# Editing a minibinder against TsaE

The target was the tRNA threonylcarbamoyladenosine biosynthesis protein TsaE from Zetaproteobacteria.

Target sequence: MIFSINNEAEMTQFAQDLASKAQAGQCFALQGDLGAGKSFLARAMMRALGVTDEALPSPTFAIIQEYEAANDLKIAHMDWYRLEGQHDIEALGIYEYFDKPWLTFIEWTERAPQVLPKNTTVIRISLDDTDQDKRKVEINP

Starting binder sequence: MRRLTRRERRERRRAQIEFLRDMIEEDREYLFELLDEIRERIRDGDDPERIIELSAEARGVVISLYRYYRLLQRLLAEQ

Computed backbone of the complex, before any changes:
Amino acid sequence: MIFSINNEAEMTQFAQDLASKAQAGQCFALQGDLGAGKSFLARAMMRALGVTDEALPSPTFAIIQEYEAANDLKIAHMDWYRLEGQHDIEALGIYEYFDKPWLTFIEWTERAPQVLPKNTTVIRISLDDTDQDKRKVEINP
Amino acid sequence: MRRLTRRERRERRRAQIEFLRDMIEEDREYLFELLDEIRERIRDGDDPERIIELSAEARGVVISLYRYYRLLQRLLAEQ
């Protein structure tokens, strides 16, 4: 599915709509160029799911940031940029985040795409050539 | 494809241990850098929103270190 998003308010509403359907055990692979809005979408979804932490820092160095959300949901926000492949994924125990109670957001899945669960939701965000405020969002392209 | 041999399992475990030790060292160094910056900003009375952001990042690194130590201890016990 393809969605046209005109500004940050529409991206926030889109995130809220996605979060309303999200369930423990789901994995979201976030793809797109730097500045496309991957982290914005992830954070907006986490807020909609009930994460109340004051700050939501980048997971690039920690690789995995864990949060408590509403209704005993646990959220993992990951960035695989520092990882070189499947062996690093295994060593870090990342596979445990693909099951309940976790809802998982992963940036830089290109580092090891073959380890993602088959039912992973892929979200690709791209910039509009003519309007810097606009985005195209593709789900499972 | 096929199951790993006993030798291959041992080599993989050694590689995992080395990787975790490297990650622990890198994260410890980064944590000290974060704590130093937090200390400096508090001393100077500077930018409380930045201090909050740095503190949240430091918390994430501490949680990662705890996870890495636990994983490492498990791997070492299997030797």

All structures were predicted by computer, and all outcomes were calculated from their interfaces rather than measured.

Round 1. The binder's E to H at position 26, together with R to L at position 59, gave a predicted loss in affinity. Neither the starting design nor this variant could be placed reliably on the target, so no contacts explained the difference. The starting design remained the reference, the best design so far and the base for the next edit.

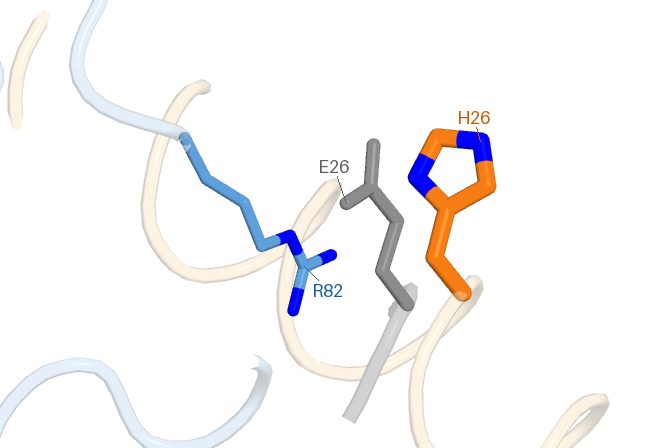
The binder's E to H edit at position 26 is shown with target R82, with the old side chain in gray, the new one in orange and the target residue in blue. Throughout, dashed lines are the polar contacts of just the one model drawn; only those that persist from model to model count as bonds in the text.

Round 2. When introduced into the binder, L to Y at position 75 improved predicted binding. The design now took up a defined position, with Y75, on its second helix, resting against target A91 and hydrogen bonding to the backbone of target E90 and A91. Tyrosine has a hydroxyl that leucine lacks, which probably let it fasten onto this helical stretch of the target. This variant became the reference.

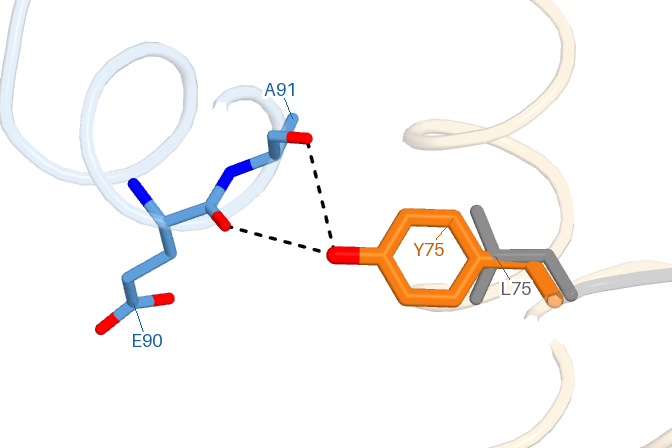
The binder's L to Y edit at position 75 is shown with target E90 and A91.

Round 3. With Y to M at position 30 and R to Q at position 67, the binder was predicted to bind far more weakly than the reference. Binder Y30 had lain against target F61, while binder R67 had hydrogen bonded to target Y97 and the backbone of target L92. The variant had no dependable placement. Losing the aromatic pairing, the long hydrogen bond donor or both could have been responsible, and neither edit was kept.

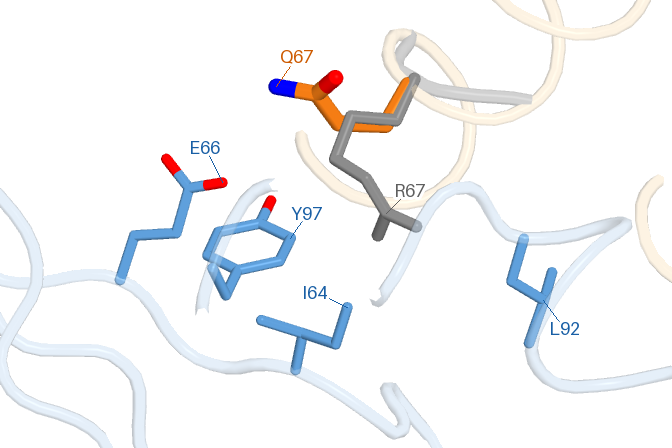
The binder's R to Q edit at position 67 is overlaid on the earlier design's pose, with target I64, E66, L92 and Y97.

Round 4. When R to K at position 59 was applied, computed binding stayed about flat. The arginine had only grazed target D53 and E66, and the lysine grazed D53. Exchanging one positive side chain for another at the fringe of the interface seemed to matter little, and the reference was unchanged.

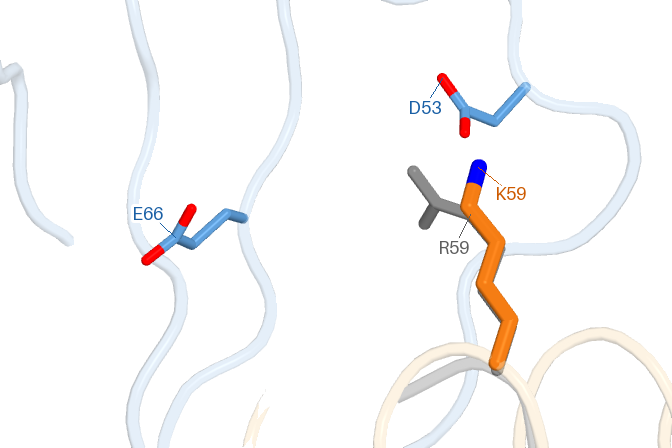
The binder's R to K edit at position 59 appears with target D53 and E66.

Round 5. Once F to W at position 19 was made, the binder was expected to bind much worse. F19, on the binder's first helix, had sat against target D88, A91 and L92, whereas the tryptophan variant found no convincing arrangement on the target. The larger ring system may have been too bulky to fit against that helix. The edit was dropped.

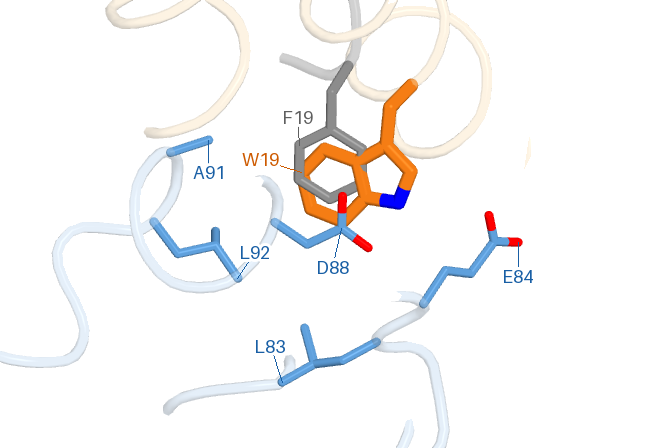
The binder's F to W edit at position 19 is shown with target L83, E84, D88, A91 and L92.

Round 6. The variant with Y to W at position 75 was modelled as a weaker binder than the reference. Binder Y75 had hydrogen bonded to the backbone of target E90 and A91, and with tryptophan the binding position became uncertain. Since leucine had not given a defined complex either, the reach and direction of the tyrosine hydroxyl probably mattered more than hydrophobic bulk. Y75 stayed.

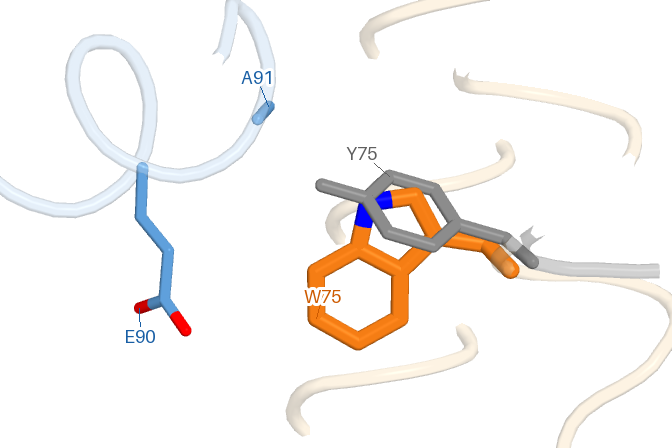
The binder's Y to W edit at position 75 appears with target E90 and A91.

Round 7. The prediction for F to Y at position 19 was a large loss in affinity. The phenylalanine's fit against target D88, A91 and L92 gave way to a complex too uncertain to interpret. Tyrosine adds only a hydroxyl, so this result and the tryptophan one suggested little room for anything longer or wider than phenylalanine. The edit was not kept.

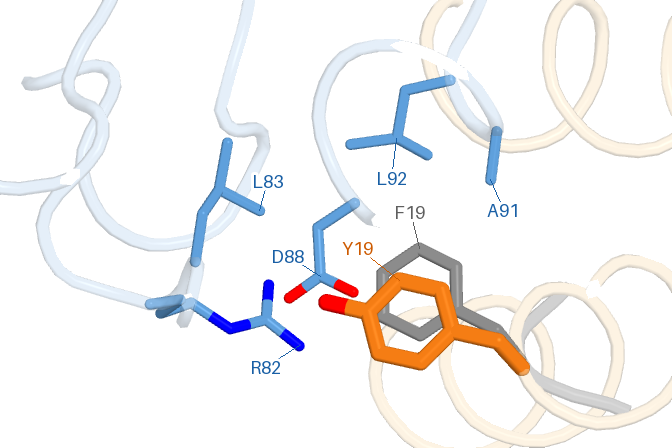
The binder's F to Y edit at position 19 is overlaid on the earlier design's pose, with target R82, L83, D88, A91 and L92.

Round 8. Introduced together, R to K at position 59 and V to L at position 61 improved predicted binding. Binder K59 made no lasting contact where arginine had brushed target D53 and E66. Binder V61 had not engaged the target consistently, but the longer L61 reached target loop residues F61 and A62, and binder M23 also came against target R82. Because the lysine alone had been neutral in round 4, the leucine's hydrophobic packing was the likelier cause. Both edits entered the reference.

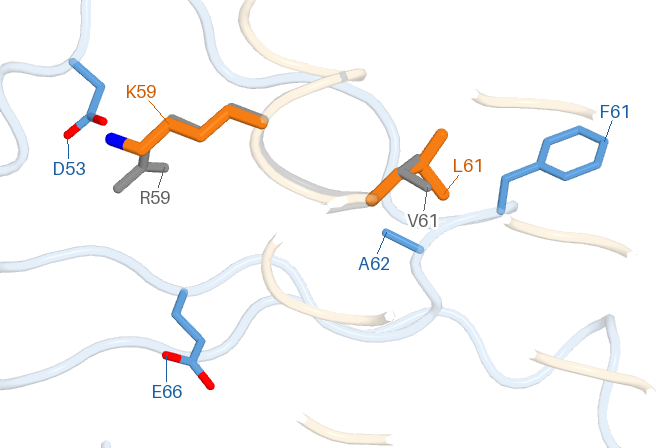
The binder's V to L edit at position 61 and R to K edit at position 59 are shown with target D53, F61, A62 and E66.

Round 9. With R to H at position 67, the binder was computed to bind far more weakly than the reference. Binder R67 had lain along target Y97, hydrogen bonding to it and to the backbone of target L92. The histidine variant could not be positioned with confidence. Histidine is shorter and usually uncharged, so it probably could not bridge those partners. This single edit isolated the importance of R67, which was retained.

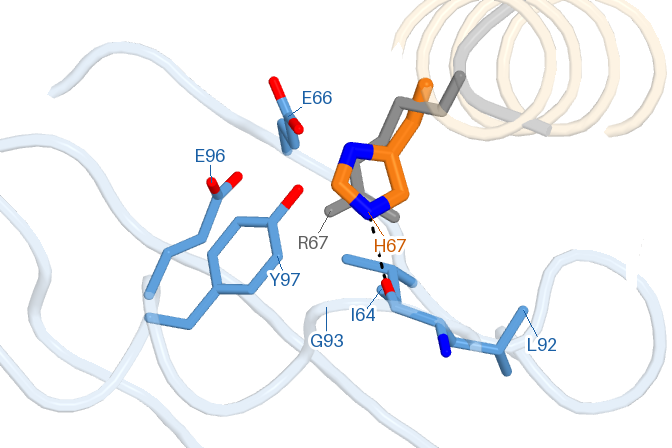
The binder's R to H edit at position 67 appears with target I64, E66, L92, G93, E96 and Y97.

Round 10. When F to T at position 19 and M to Y at position 23 were applied, predicted binding went up. Binder T19 kept the phenylalanine's contacts with target D88 and A91 and traded L92 for H87. Binder M23 had touched target I63 and R82, while Y23 also covered target L83, D88 and L92 and hydrogen bonded to D88 and the R82 backbone. Elsewhere, binder Q16 gained packing and a hydrogen bond with target E90, and binder I52 left target E54. The small threonine may have made room for the tyrosine, although neither edit was tested alone. Both were carried forward.

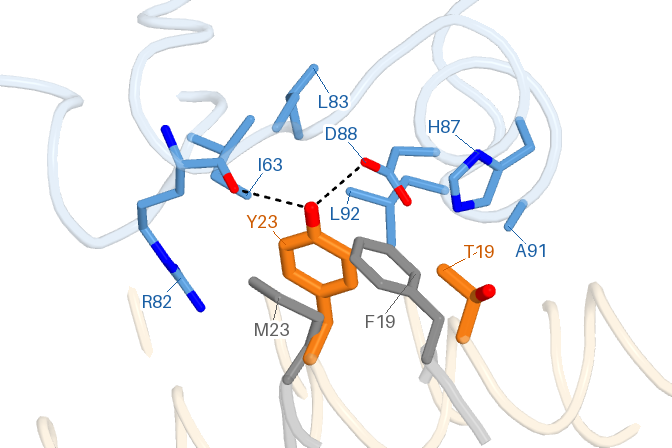
The binder's M to Y edit at position 23 and F to T edit at position 19 are shown with target I63, R82, L83, H87, D88, A91 and L92.

Round 11. After E to Q at position 53, the binder was expected to bind about equally well. The glutamate had no persistent partner, and the glutamine only skimmed target A55. Removing a charge so peripheral to the interface apparently offered little, and the reference stood.

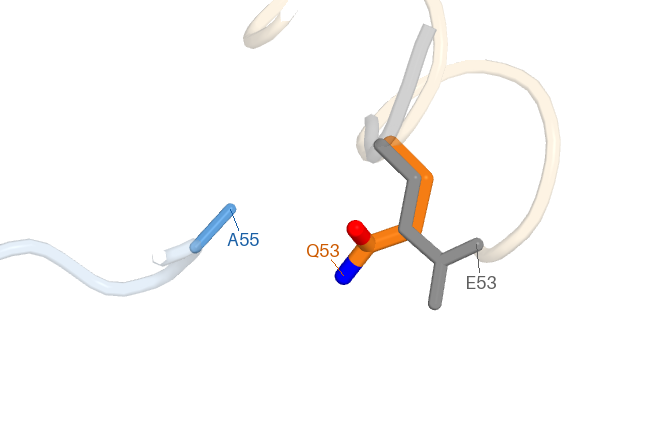
The binder's E to Q edit at position 53 appears with target A55.

Round 12. The variant with R to E at position 12 was predicted to be neither clearly stronger nor clearly weaker. Binder R12 had formed a salt bridge with target E90, whereas E12 held no stable contact. Meanwhile binder R67 gained a salt bridge with target E96. Either that compensated or the original bridge had contributed little. The edit was not adopted.

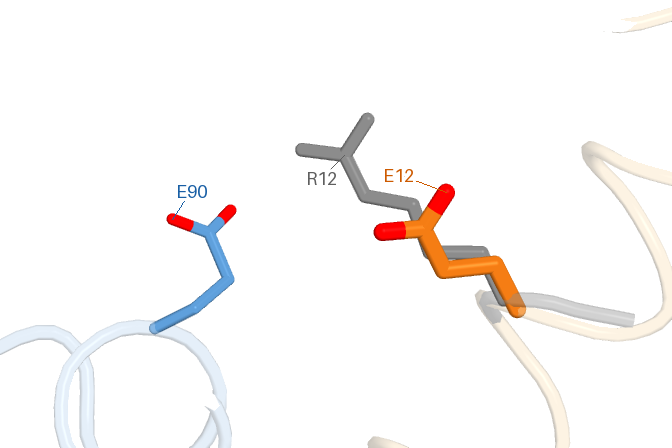
The binder's R to E edit at position 12 is shown with target E90.

Round 13. For Y to K at position 23 with R to E at position 67, the prediction was a large loss in affinity. Binder Y23 had packed and hydrogen bonded around target R82 and D88. In this reference, binder R67 had touched target I64, formed a salt bridge with target E66 and hydrogen bonded to target Y97. The variant lacked a trustworthy binding mode. Lysine near target R82 and glutamate near target E66 could each have been repelled, but their effects could not be separated. Both were discarded.

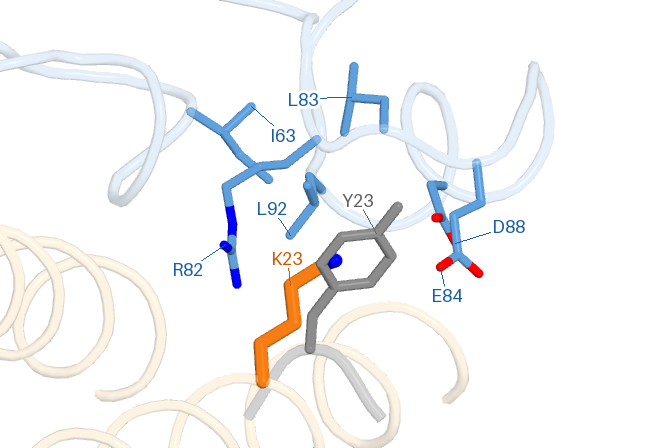
The binder's Y to K edit at position 23 appears with target I63, R82, L83, E84, D88 and L92.

Round 14. When L to E at position 71 was applied, computed binding fell sharply. The leucine had nestled against target L92 and G93, and with glutamate no reliable complex emerged. Burying a carboxylate against a largely nonpolar patch is costly because nothing replaces the water it sheds, which plausibly explained the loss. L71 stayed.

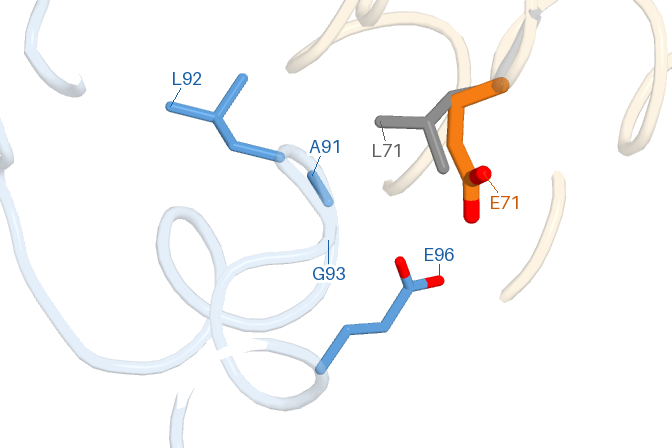
The binder's L to E edit at position 71 is overlaid on the earlier design's pose, with target A91, L92, G93 and E96.

Round 15. Once T to R at position 19 was made, the binder was predicted to bind worse. The threonine had fitted against target H87, D88 and A91, while the arginine instead formed salt bridges with target E84 and D88. Charge pairing by a long, flexible side chain apparently did not make up for close packing, in line with the poor showing of tryptophan and tyrosine here. T19 was retained.

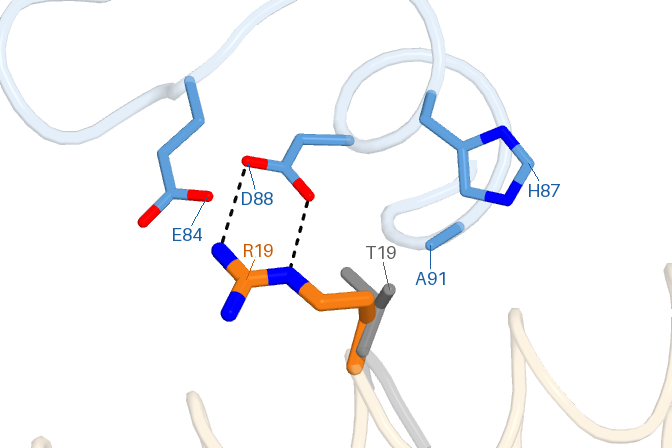
The binder's T to R edit at position 19 is shown with target E84, H87, D88 and A91.

Round 16. The variant with Q to Y at position 16 was modelled as the stronger binder. Like the glutamine, the tyrosine hydrogen bonded to target E90 and lay against E90 and A91, but it also reached target H87. Binder R12 lost its salt bridge with target E90, and binder T19 lost its packing against target D88. The ring's broader surface seemed to outweigh those losses, and this variant became the reference.

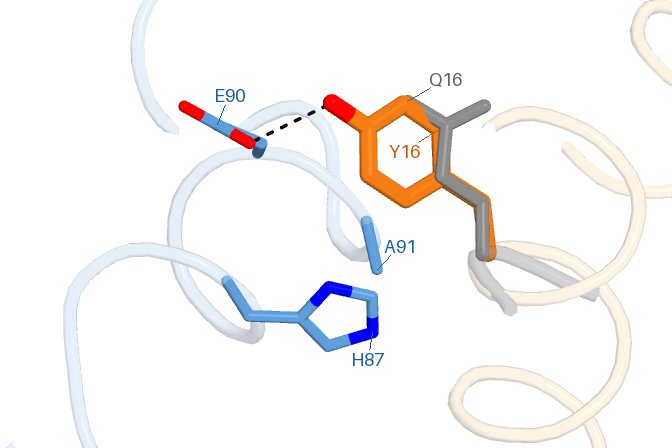
The binder's Q to Y edit at position 16 appears with target H87, E90 and A91.

Round 17. With E to Y at position 26, the binder was computed to bind about as strongly as the reference. A salt bridge with target R82 was replaced by packing against target F61 and R82. Binder I52 regained target E54, but binder L61 lost contact with target F61. The gains and losses appeared to cancel, and the edit was left out.

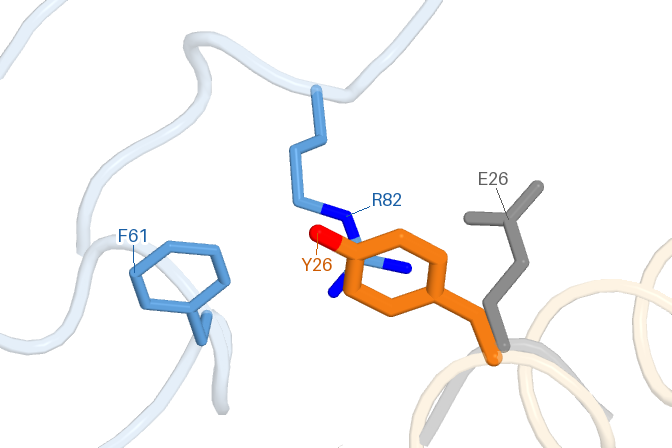
The binder's E to Y edit at position 26 is shown with target F61 and R82.

Round 18. L to N at position 20, combined with D to L at position 27, brought a large predicted loss in affinity. Binder L20 had made only glancing contact with target A91 and L92, and binder D27 had formed a salt bridge with target R82. The variant's position on the target was unresolved. Losing the bridge may have hurt, as may placing asparagine, a poor helix former, in the first helix, but neither edit was isolated. Neither was kept.

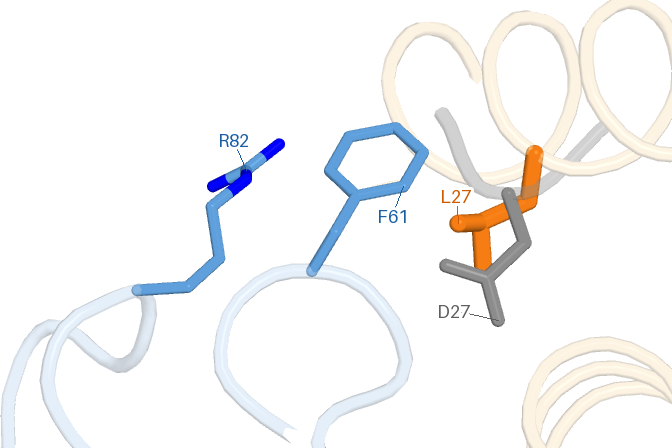
The binder's D to L edit at position 27 appears with target F61 and R82.

The best design overall was the one from round 16, which differed from the start by carrying Y16, T19, Y23, K59, L61 and Y75. It was predicted to bind far better than the starting design, with a confidently modelled interface.

Final binder sequence: MRRLTRRERRERRRAYIETLRDYIEEDREYLFELLDEIRERIRDGDDPERIIELSAEAKGLVISLYRYYRLLQRYLAEQ

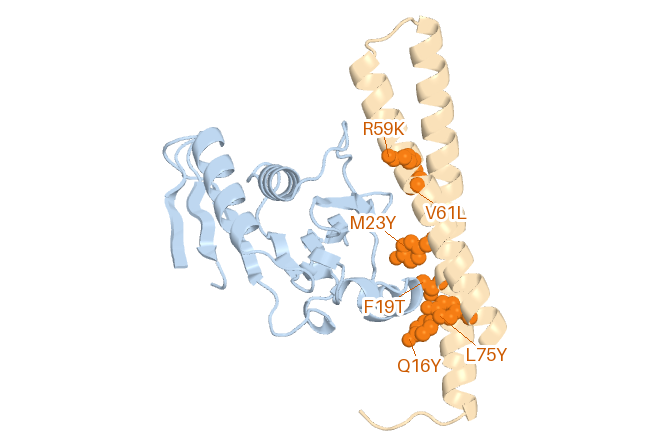
The whole final complex is shown with the target in pale blue, the binder in pale orange and the side chains that differ from the start as orange spheres.

Against this target, the predictions favored close packing combined with hydrogen bonds, especially along target H87 to L92. On the binder's first helix, that meant tyrosine at position 16 against target H87, E90 and A91, and a compact threonine at 19 paired with a tyrosine at 23 that spanned target I63, R82, L83, D88 and L92. Acidic binder residues at 26 and 27 paired with target R82, although tyrosine served about as well at 26, and binder Y30 covered target F61. The evidence for binder D27 and Y30 was less direct, because each was changed only alongside another edit.

On the binder's second helix, the predictions favored leucine at 61 against target F61 and A62, arginine at 67 to reach target Y97 and the L92 backbone, leucine at 71 over target L92 and G93, and tyrosine at 75 for the backbone of target E90 and A91. Binder A56 and Y68 touched target P57 and L92, respectively, but were never varied.

The predictions argued against tryptophan, tyrosine or arginine at binder position 19, against replacing R67 or Y75, and against a negative charge at 71. Single edits at the peripheral positions 12, 53 and 59 made little difference, and new salt bridges did not improve predicted binding when they came at the cost of a close fit.